The starting design was a 93-residue minibinder that laid the face of a β-sheet against a DnaD domain-containing protein from Bacillota. It covered the target's strand residues and reached across to a neighbouring acidic helix.

Target: MAKKDPWNEPWFNQVAWLFAHLEDLHLDAREALIALLILDANAHNLPISPEVFAAKAKISEEEVDTIFNILSSRGYLKIDVVQGKVCFLMDGLMKNANPSGVSLSKSIISDFEEEFGRDLSVFEMQKILDLCETFGERQVVCALNEAVVYDKKSLNYIENVLVSWRNKGLSTEELESGKR

Starting design: SDEELEDFINDIIATSLREILGRRYRLVDALDGAVSSEGALARIYRRFKWKGKTVRAYMVVVPDPDDPDAVLVALVLQIDGEQIPRNRRFRRQ

Structure prediction before any mutation:
């Protein structure tokens, strides 16, 4: 049963949600402040202004730019362009919250970089995070291991493996035990 | 000049596509219409210096539905607080 994400509902208080879930997110204090400033600007239909954010946070504009990229790499922020306007989408905060406080993306990205023998592009990292959201990190690790065994180190292959396992109804525990 | 800005834009996009997609892309044409972000391959934010000004580039890269070797790039430049949209089609070499 799929649950509808309330993030964009008119009654949903995104700022209050972030305050209540800070411990579930991989954010330091400056990153959290910038995220709050984005949510506040969005709630008031104000343009995102890195200059204004830098002044409010008492950091450089360069550091604001860096934080935008950090938030994007963690799946919290999506910067979109719609009809010639920039949109800072933050529903990724709710989608990628992790109650354990452990950054899953850092650990699994390292695994992929090690096995692929190179640094991953931002697109590849985002794809891996999307797969983790869809199938769970544990199954994605199993699929990476499968790709290594068959020397088919591509994200397309790994996605196809994950889809195949889902269609067979295999549980995470079965996959980790080697059942295919 | 406007011509210099357009060259800068095209260079930013080509460089970003090479970095993100691992391939060389060349400009095909400018696009007049809206570019849908559905199915985006990449969302890229870059900060540059150009003629002593801070320029911020916001890019969304999507597959071209009509050409499997091409991408559409929805780009907005922010210069001096103004947003300047520039949409482009680039094709893999």
């Amino acid at each position: 049963m799929a649950k509808k994400d309330p993030w964009n509902e008119p009654w949903f208080n995104q700022v209050a949600w972030l305050f209540a879930h800070l411990e579930d997110l991989h954010l330091d204090a400056r990153e959290a402040l910038i995220a709050l400033l984005i949510l506040d600007a969005n709630a008031h239909n104000l343009p995102i202004s890195p200059e204004v954010f830098a002044a409010k946070a008492k950091i450089s504009e360069e550091e604001v730019d860096t934080i935008f990229n950090i938030l994007s790499s963690r799946g919290y922020l999506k910067i979109d362009v719609v009809q010639g306007k920039v949109c800072f989408l933050m529903d990724g905060l709710m989608k990628n919250a992790n109650p354990s406080g452990v950054s899953l993306s850092k650990s699994i990205i390292s695994d992929f970089e090690e096995e692929f023998g190179r640094d991953l592009s931002v697109f590849e990292m985002q794809k891996i995070l999307d797969l983790c959201e869809t199938f769970g990190e544990r199954q994605v690790v199993c699929a990476l291991n499968e790709a290594v065994v068959y020397d088919k180190k591509s994200l397309n292959y790994i996605e196809n493996v994950l889809v195949s396992w889902r269609n067979k109804g295999l549980s995470t525990e079965e996959l980790e035990s080697g059942k295919r | 000049s406007d011509e210099e800005l357009e060259d800068f834009i095209n260079d930013i996009i080509a460089t970003s596509l090479r970095e993100i997609l691992g391939r060389r892309y060349r400009l095909v044409d400018a696009l007049d219409g809206a570019v849908s972000s559905e199915g985006a391959l990449a969302r890229i934010y870059r900060r540059f210096k150009w003629k002593g000004k801070t320029v911020r580039a916001y890019m969304v890269v999507v597959p071209d539905p009509d050409d499997p070797d091409a991408v559409l790039v929805a780009l907005v430049l922010q210069i001096d607080g103004e947003q300047i949209p520039r949409n482009r089609r680039f094709r893999r070499q």

All structures and changes in binding described here were computed, not measured. Each mutant was made from the incumbent, the best design up to that point, and compared with it.

The first edit was Arg56Glu. The binder's arginine had rested on the target's Pro50 and formed salt bridges with its Glu51, Glu61 and Asp65. The prediction left the incumbent the better binder by far. No reliable complex emerged, probably because a carboxylate now faced three others.

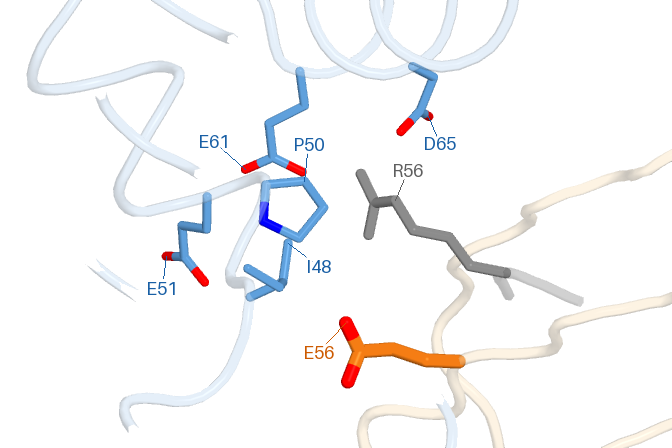
Arg56Glu near the target's Pro50, Glu51, Glu61 and Asp65, with the old side chain gray, the new one orange and target residues blue. Throughout, dashed lines are the polar contacts of just the one model drawn; the description keeps to bonds found in a majority of the models.

The next mutant combined Leu41Asn, Arg56Lys and Pro85Met. Leu41 had grazed the target's Phe123 and Gln126, Pro85 had lain against its Gly84, and Arg56 had bridged the three acids. With these in place, predicted binding fell steeply, and the binder's placement became uncertain. Lysine keeps the charge but lacks arginine's broad hydrogen-bonding head, although any of the edits could have been responsible.

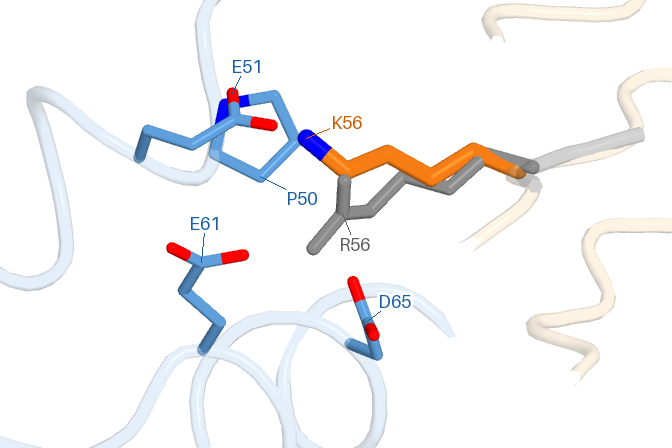
Arg56Lys, laid onto the earlier pose, near the target's Pro50, Glu51, Glu61 and Asp65.

Ala42Phe, Arg43Met and Arg47Lys came together. Ala42 had brushed the target's Phe123. Arg43 had paired with the target's Asp80 while lying against the like-charged Lys78, and Arg47 had paired with its Asp65. Once they were introduced, computed affinity dropped sharply, with no dependable pose. Two salt-bridging residues had changed at once, so the cause remained open.

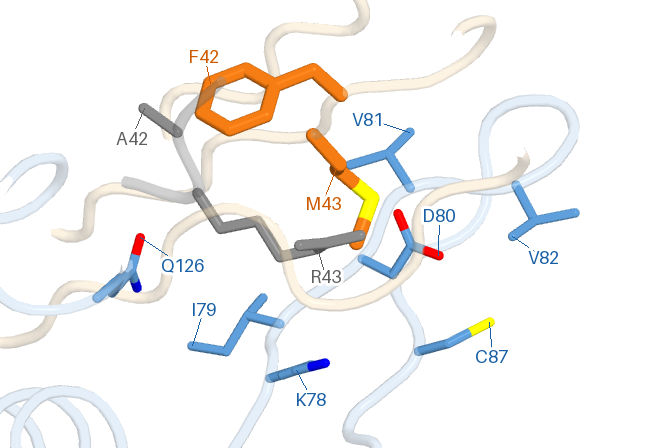
Arg43Met and Ala42Phe, laid onto the earlier pose, near target residues including Lys78, Asp80 and Gln126.

Ala34Glu altered a binder loop residue that had made no steady contact with the target. It rendered the binder more potent in the prediction. The glutamate packed against the target's Gln83, so its greater length probably extended the edge of the interface. This mutant became the incumbent.

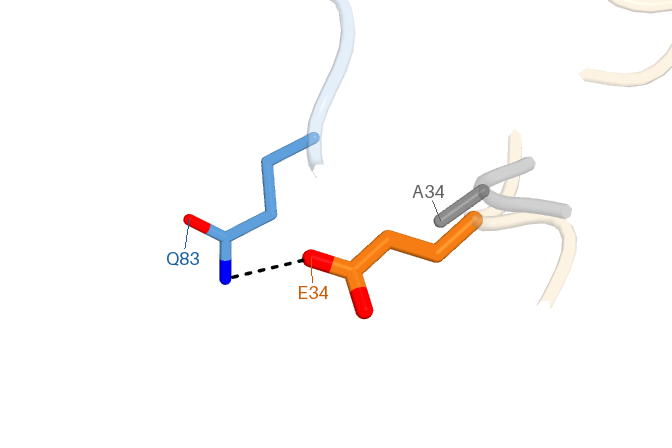
Ala34Glu beside the target's Gln83.

Arg47Ala removed the side chain that had lain against the target's Asp65 and formed a salt bridge with it. Predicted affinity was greatly diminished, and no credible complex was found. In this background, the binder seemed to depend on that arginine to hold the acidic helix.

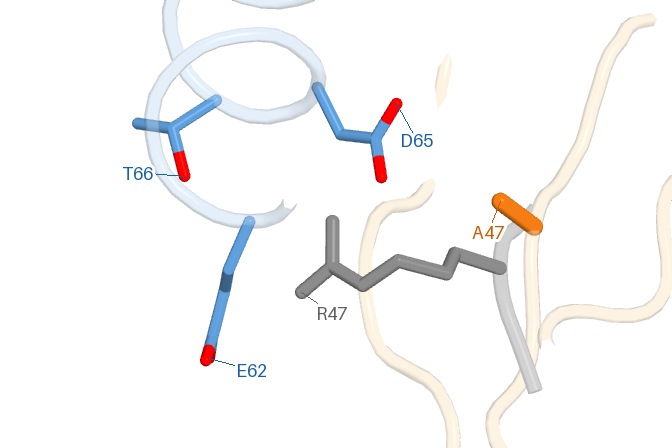
Arg47Ala, laid onto the earlier pose, near the target's Glu62, Asp65 and Thr66.

Tyr45His replaced a ring that had hydrogen-bonded to the target's Asp65 and packed against Asp65, Phe68 and Ile79. In the model, the incumbent was outperformed. Histidine kept those contacts and added a hydrogen bond to the target's Asn69, while the binder's Arg56 settled against Asp65. With two ring nitrogens, the smaller imidazole apparently suited both polar partners. The edit was carried forward.

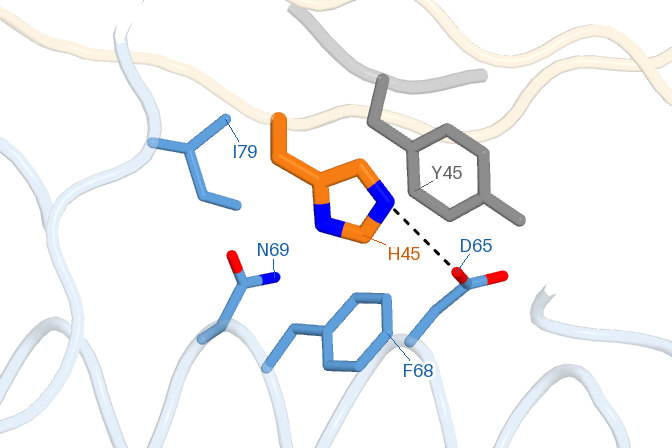
Tyr45His among the target's Asp65, Phe68, Asn69 and Ile79.

Ala14Arg, Arg47Ala and Gln83Asn were then combined. Ala14 had made no steady contact, and Arg47 had touched the target's Glu62 and paired with Asp65. The binder's Gln83 had skimmed the target's Lys85 and Val86. With all three in place, predicted binding rose, and this mutant became the incumbent.

Arg14 made no lasting contact, Ala47 packed against Asp65, and Asn83 only brushed the target's Gly84. The binder's Val76 lost its contact with the target's Val81. These contacts did not explain the gain, and no edit could be credited alone. His45 or the accompanying edits may have made Arg47 dispensable.

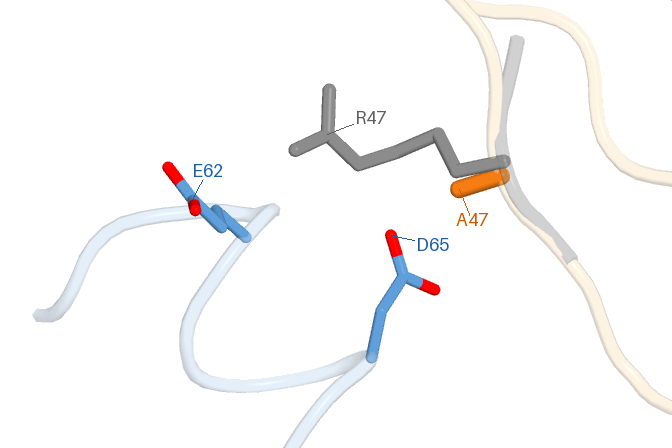
Arg47Ala near the target's Glu62 and Asp65.

Another mutant carried His45Tyr, Arg56Tyr and Tyr58Phe. His45 had bonded to the target's Asp65 and Asn69, Arg56 had bridged its Glu61 and Asp65, and Tyr58 had covered its Ile79, Val86 and Phe88. With these edits introduced, modelled affinity fell heavily and the pose became unreliable. Changing both partners of Asp65 was a plausible cause, though not an isolated one.

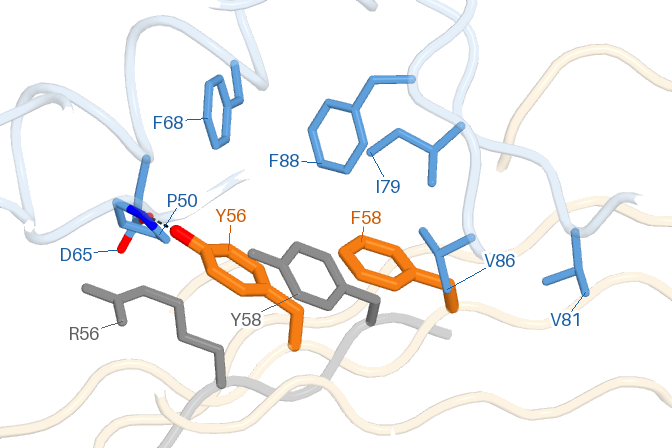
Tyr58Phe and Arg56Tyr near target residues including Pro50, Asp65, Ile79, Val86 and Phe88.

Ser37Thr added a methyl group to a loop residue that had hydrogen-bonded to the target's Asp80. It left the binder about equally potent by prediction. Threonine kept the bond, the binder's Arg43 gained one to the backbone of the target's Ile79, and Val76 regained its contact with Val81. Preserving the hydroxyl probably sufficed, and the incumbent stayed.

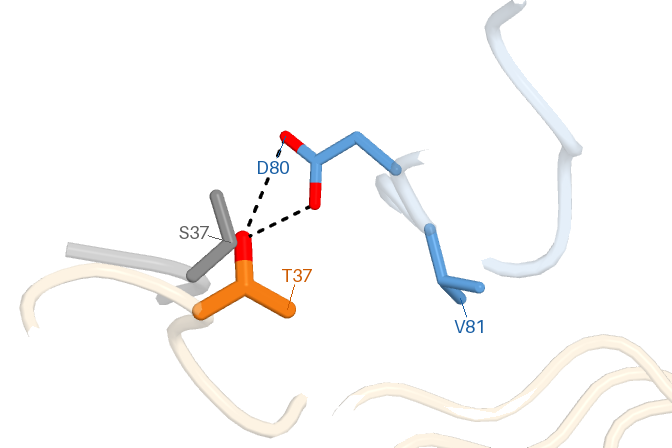
Ser37Thr beside the target's Asp80 and Val81.

Arg43Leu put a branched hydrocarbon where arginine had lain against the target's Lys78 and paired with Asp80. Computed affinity was much reduced, and the binder found no convincing placement. Leucine removed the like-charge pairing with Lys78, but probably offered too little to so polar a patch.

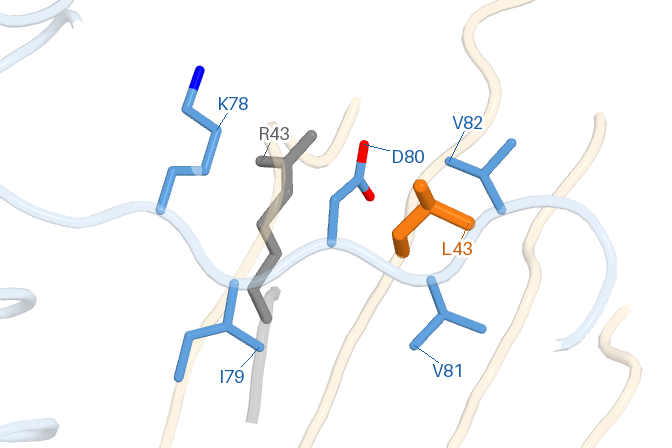
Arg43Leu, laid onto the earlier pose, near the target's Lys78, Ile79 and Asp80.

Leu75Glu changed a strand residue that had only grazed the target's Val81. The incumbent was predicted to remain much the stronger binder. Glutamate also grazed Val81, but the pose shifted and the binder's Pro85 left the target's Gly84. Strand side chains alternate faces, so Leu75, between the contacting Ala74 and Val76, probably pointed inward, where a charge could unsettle the fold.

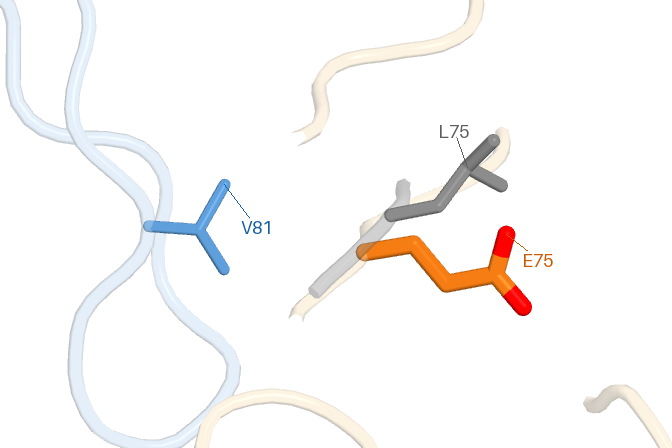
Leu75Glu near the target's Val81, with the old binder laid onto the new pose.

Arg43His again replaced the arginine beside the target's Lys78 and Asp80. With it in place, predicted binding stayed about level, and the incumbent was kept. In a shifted pose, histidine packed against both residues and hydrogen-bonded to the backbone of Ile79, while the binder's Glu34 bonded to the target's Gln83. These bonds, the first impossible for a leucine side chain, may have offset the lost salt bridge.

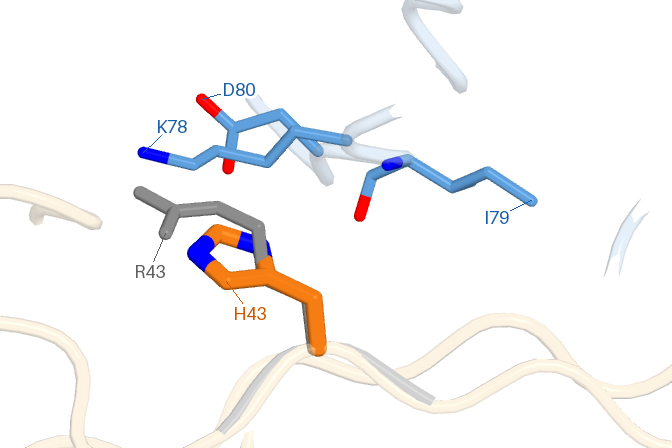
Arg43His beside the target's Lys78, Ile79 and Asp80, with the old binder laid onto the new pose.

Ser37Leu removed the hydroxyl that had bonded to the target's Asp80. With leucine introduced, computed affinity fell. The new side chain merely packed against Asp80, and Pro85 lost the target's Gly84. The binder's Arg23, Leu41 and Pro63 gained contacts with the target's Asp119, Met125 and Val122, respectively, but these apparently did not repay the lost hydrogen bond.

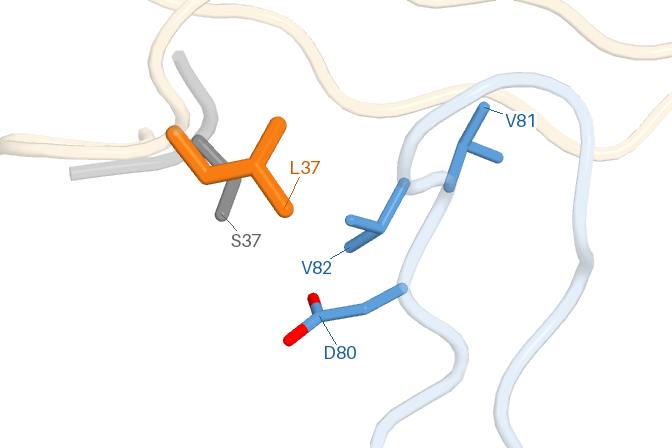
Ser37Leu near the target's Asp80, Val81 and Val82, with the old binder laid onto the new pose.

Ser37Tyr, His45Ser and Ala74Phe were tried together. Ser37 had bonded to the target's Asp80, His45 had held its helix and Ile79, and Ala74 had sat against its Val81. The edits made the binder far less potent in the model, with no trustworthy pose. Crowding at positions 37 and 74, or loss of the ring at 45, could each have contributed.

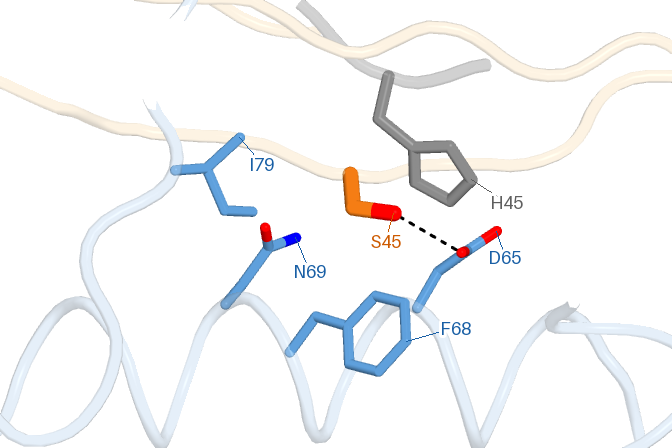
His45Ser near the target's Asp65, Phe68, Asn69 and Ile79.

Arg56Phe exchanged the arginine that had touched the target's Pro50 and bridged Glu61 and Asp65 for an aromatic ring. Predicted affinity was diminished. Phenylalanine packed against Pro50 and Glu61 but could form no salt bridges. The binder's His45 lost its hold on Asp65 and Tyr58 left Ile79, despite new contacts from Arg43 to Ile79 and His45 to Asn69. Arg56 thus seemed to position its neighbours as well as supply charge.

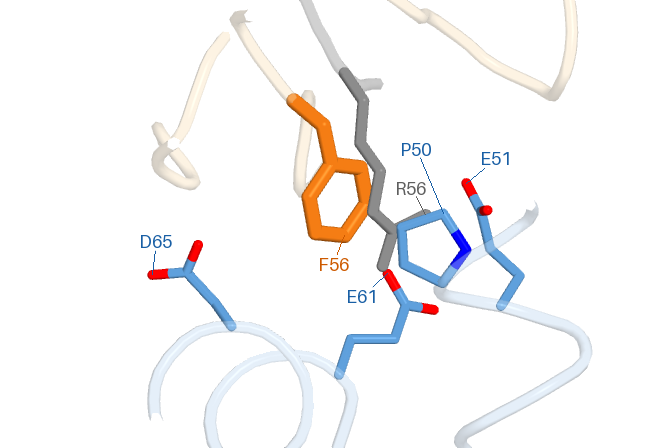
Arg56Phe near the target's Pro50, Glu51, Glu61 and Asp65.

Ala30Asp was combined with His45Tyr and Tyr58Phe. Ala30 had made no steady contact, His45 had bonded to the target's Asp65 and Asn69, and Tyr58 had covered its Ile79, Val86 and Phe88. The prediction favored the incumbent by a wide margin. Asp30 made no steady contact either, and Phe58 kept the tyrosine's packing. Tyr45 bonded to Asp65 but not Asn69, and Arg56 no longer packed against Asp65. This reversed the earlier gains from histidine, although the other edits may have added to the loss.

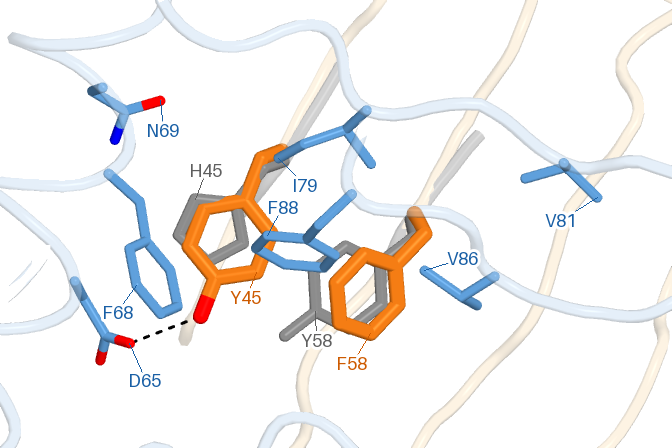
His45Tyr and Tyr58Phe near target residues including Asp65, Asn69, Ile79, Val86 and Phe88.

The best design overall carried Ala14Arg, Ala34Glu, Tyr45His, Arg47Ala and Gln83Asn. It was predicted to bind far better than the starting design, through a confidently modelled interface.

Final design: SDEELEDFINDIIRTSLREILGRRYRLVDALDGEVSSEGALARIHRAFKWKGKTVRAYMVVVPDPDDPDAVLVALVLQIDGENIPRNRRFRRQ

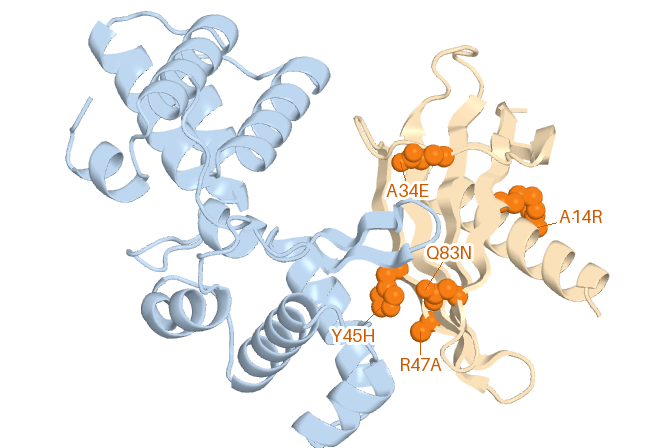
The final complex, with the target pale blue, the binder pale orange and side chains that differ from the start as orange spheres.

Against the target's acidic helix, the predictions favored arginine at binder position 56, to pair with Glu61 and Asp65, and histidine at 45, to bond with Asp65 and Asn69. Alanine at 47 was tolerated only alongside His45, Arg14 and Asn83. Near the target's Asp80, they favored a small hydroxyl side chain at 37 and a hydrogen-bond donor, arginine or histidine, at 43. Glutamate at 34 extended the interface to the target's Gln83.

The binder's Tyr58, Val60, Ala74, Val76 and Pro85 covered the largely nonpolar surface around the target's Ile79, Val81, Gly84, Val86 and Phe88, though none was varied alone. The predictions disfavored an acid or phenylalanine at 56, leucine at 37 or 43, and an acid at 75. Overall, they favored a well-supported sheet with nonpolar packing bordered by hydrogen-bond donors facing the target's carboxylates.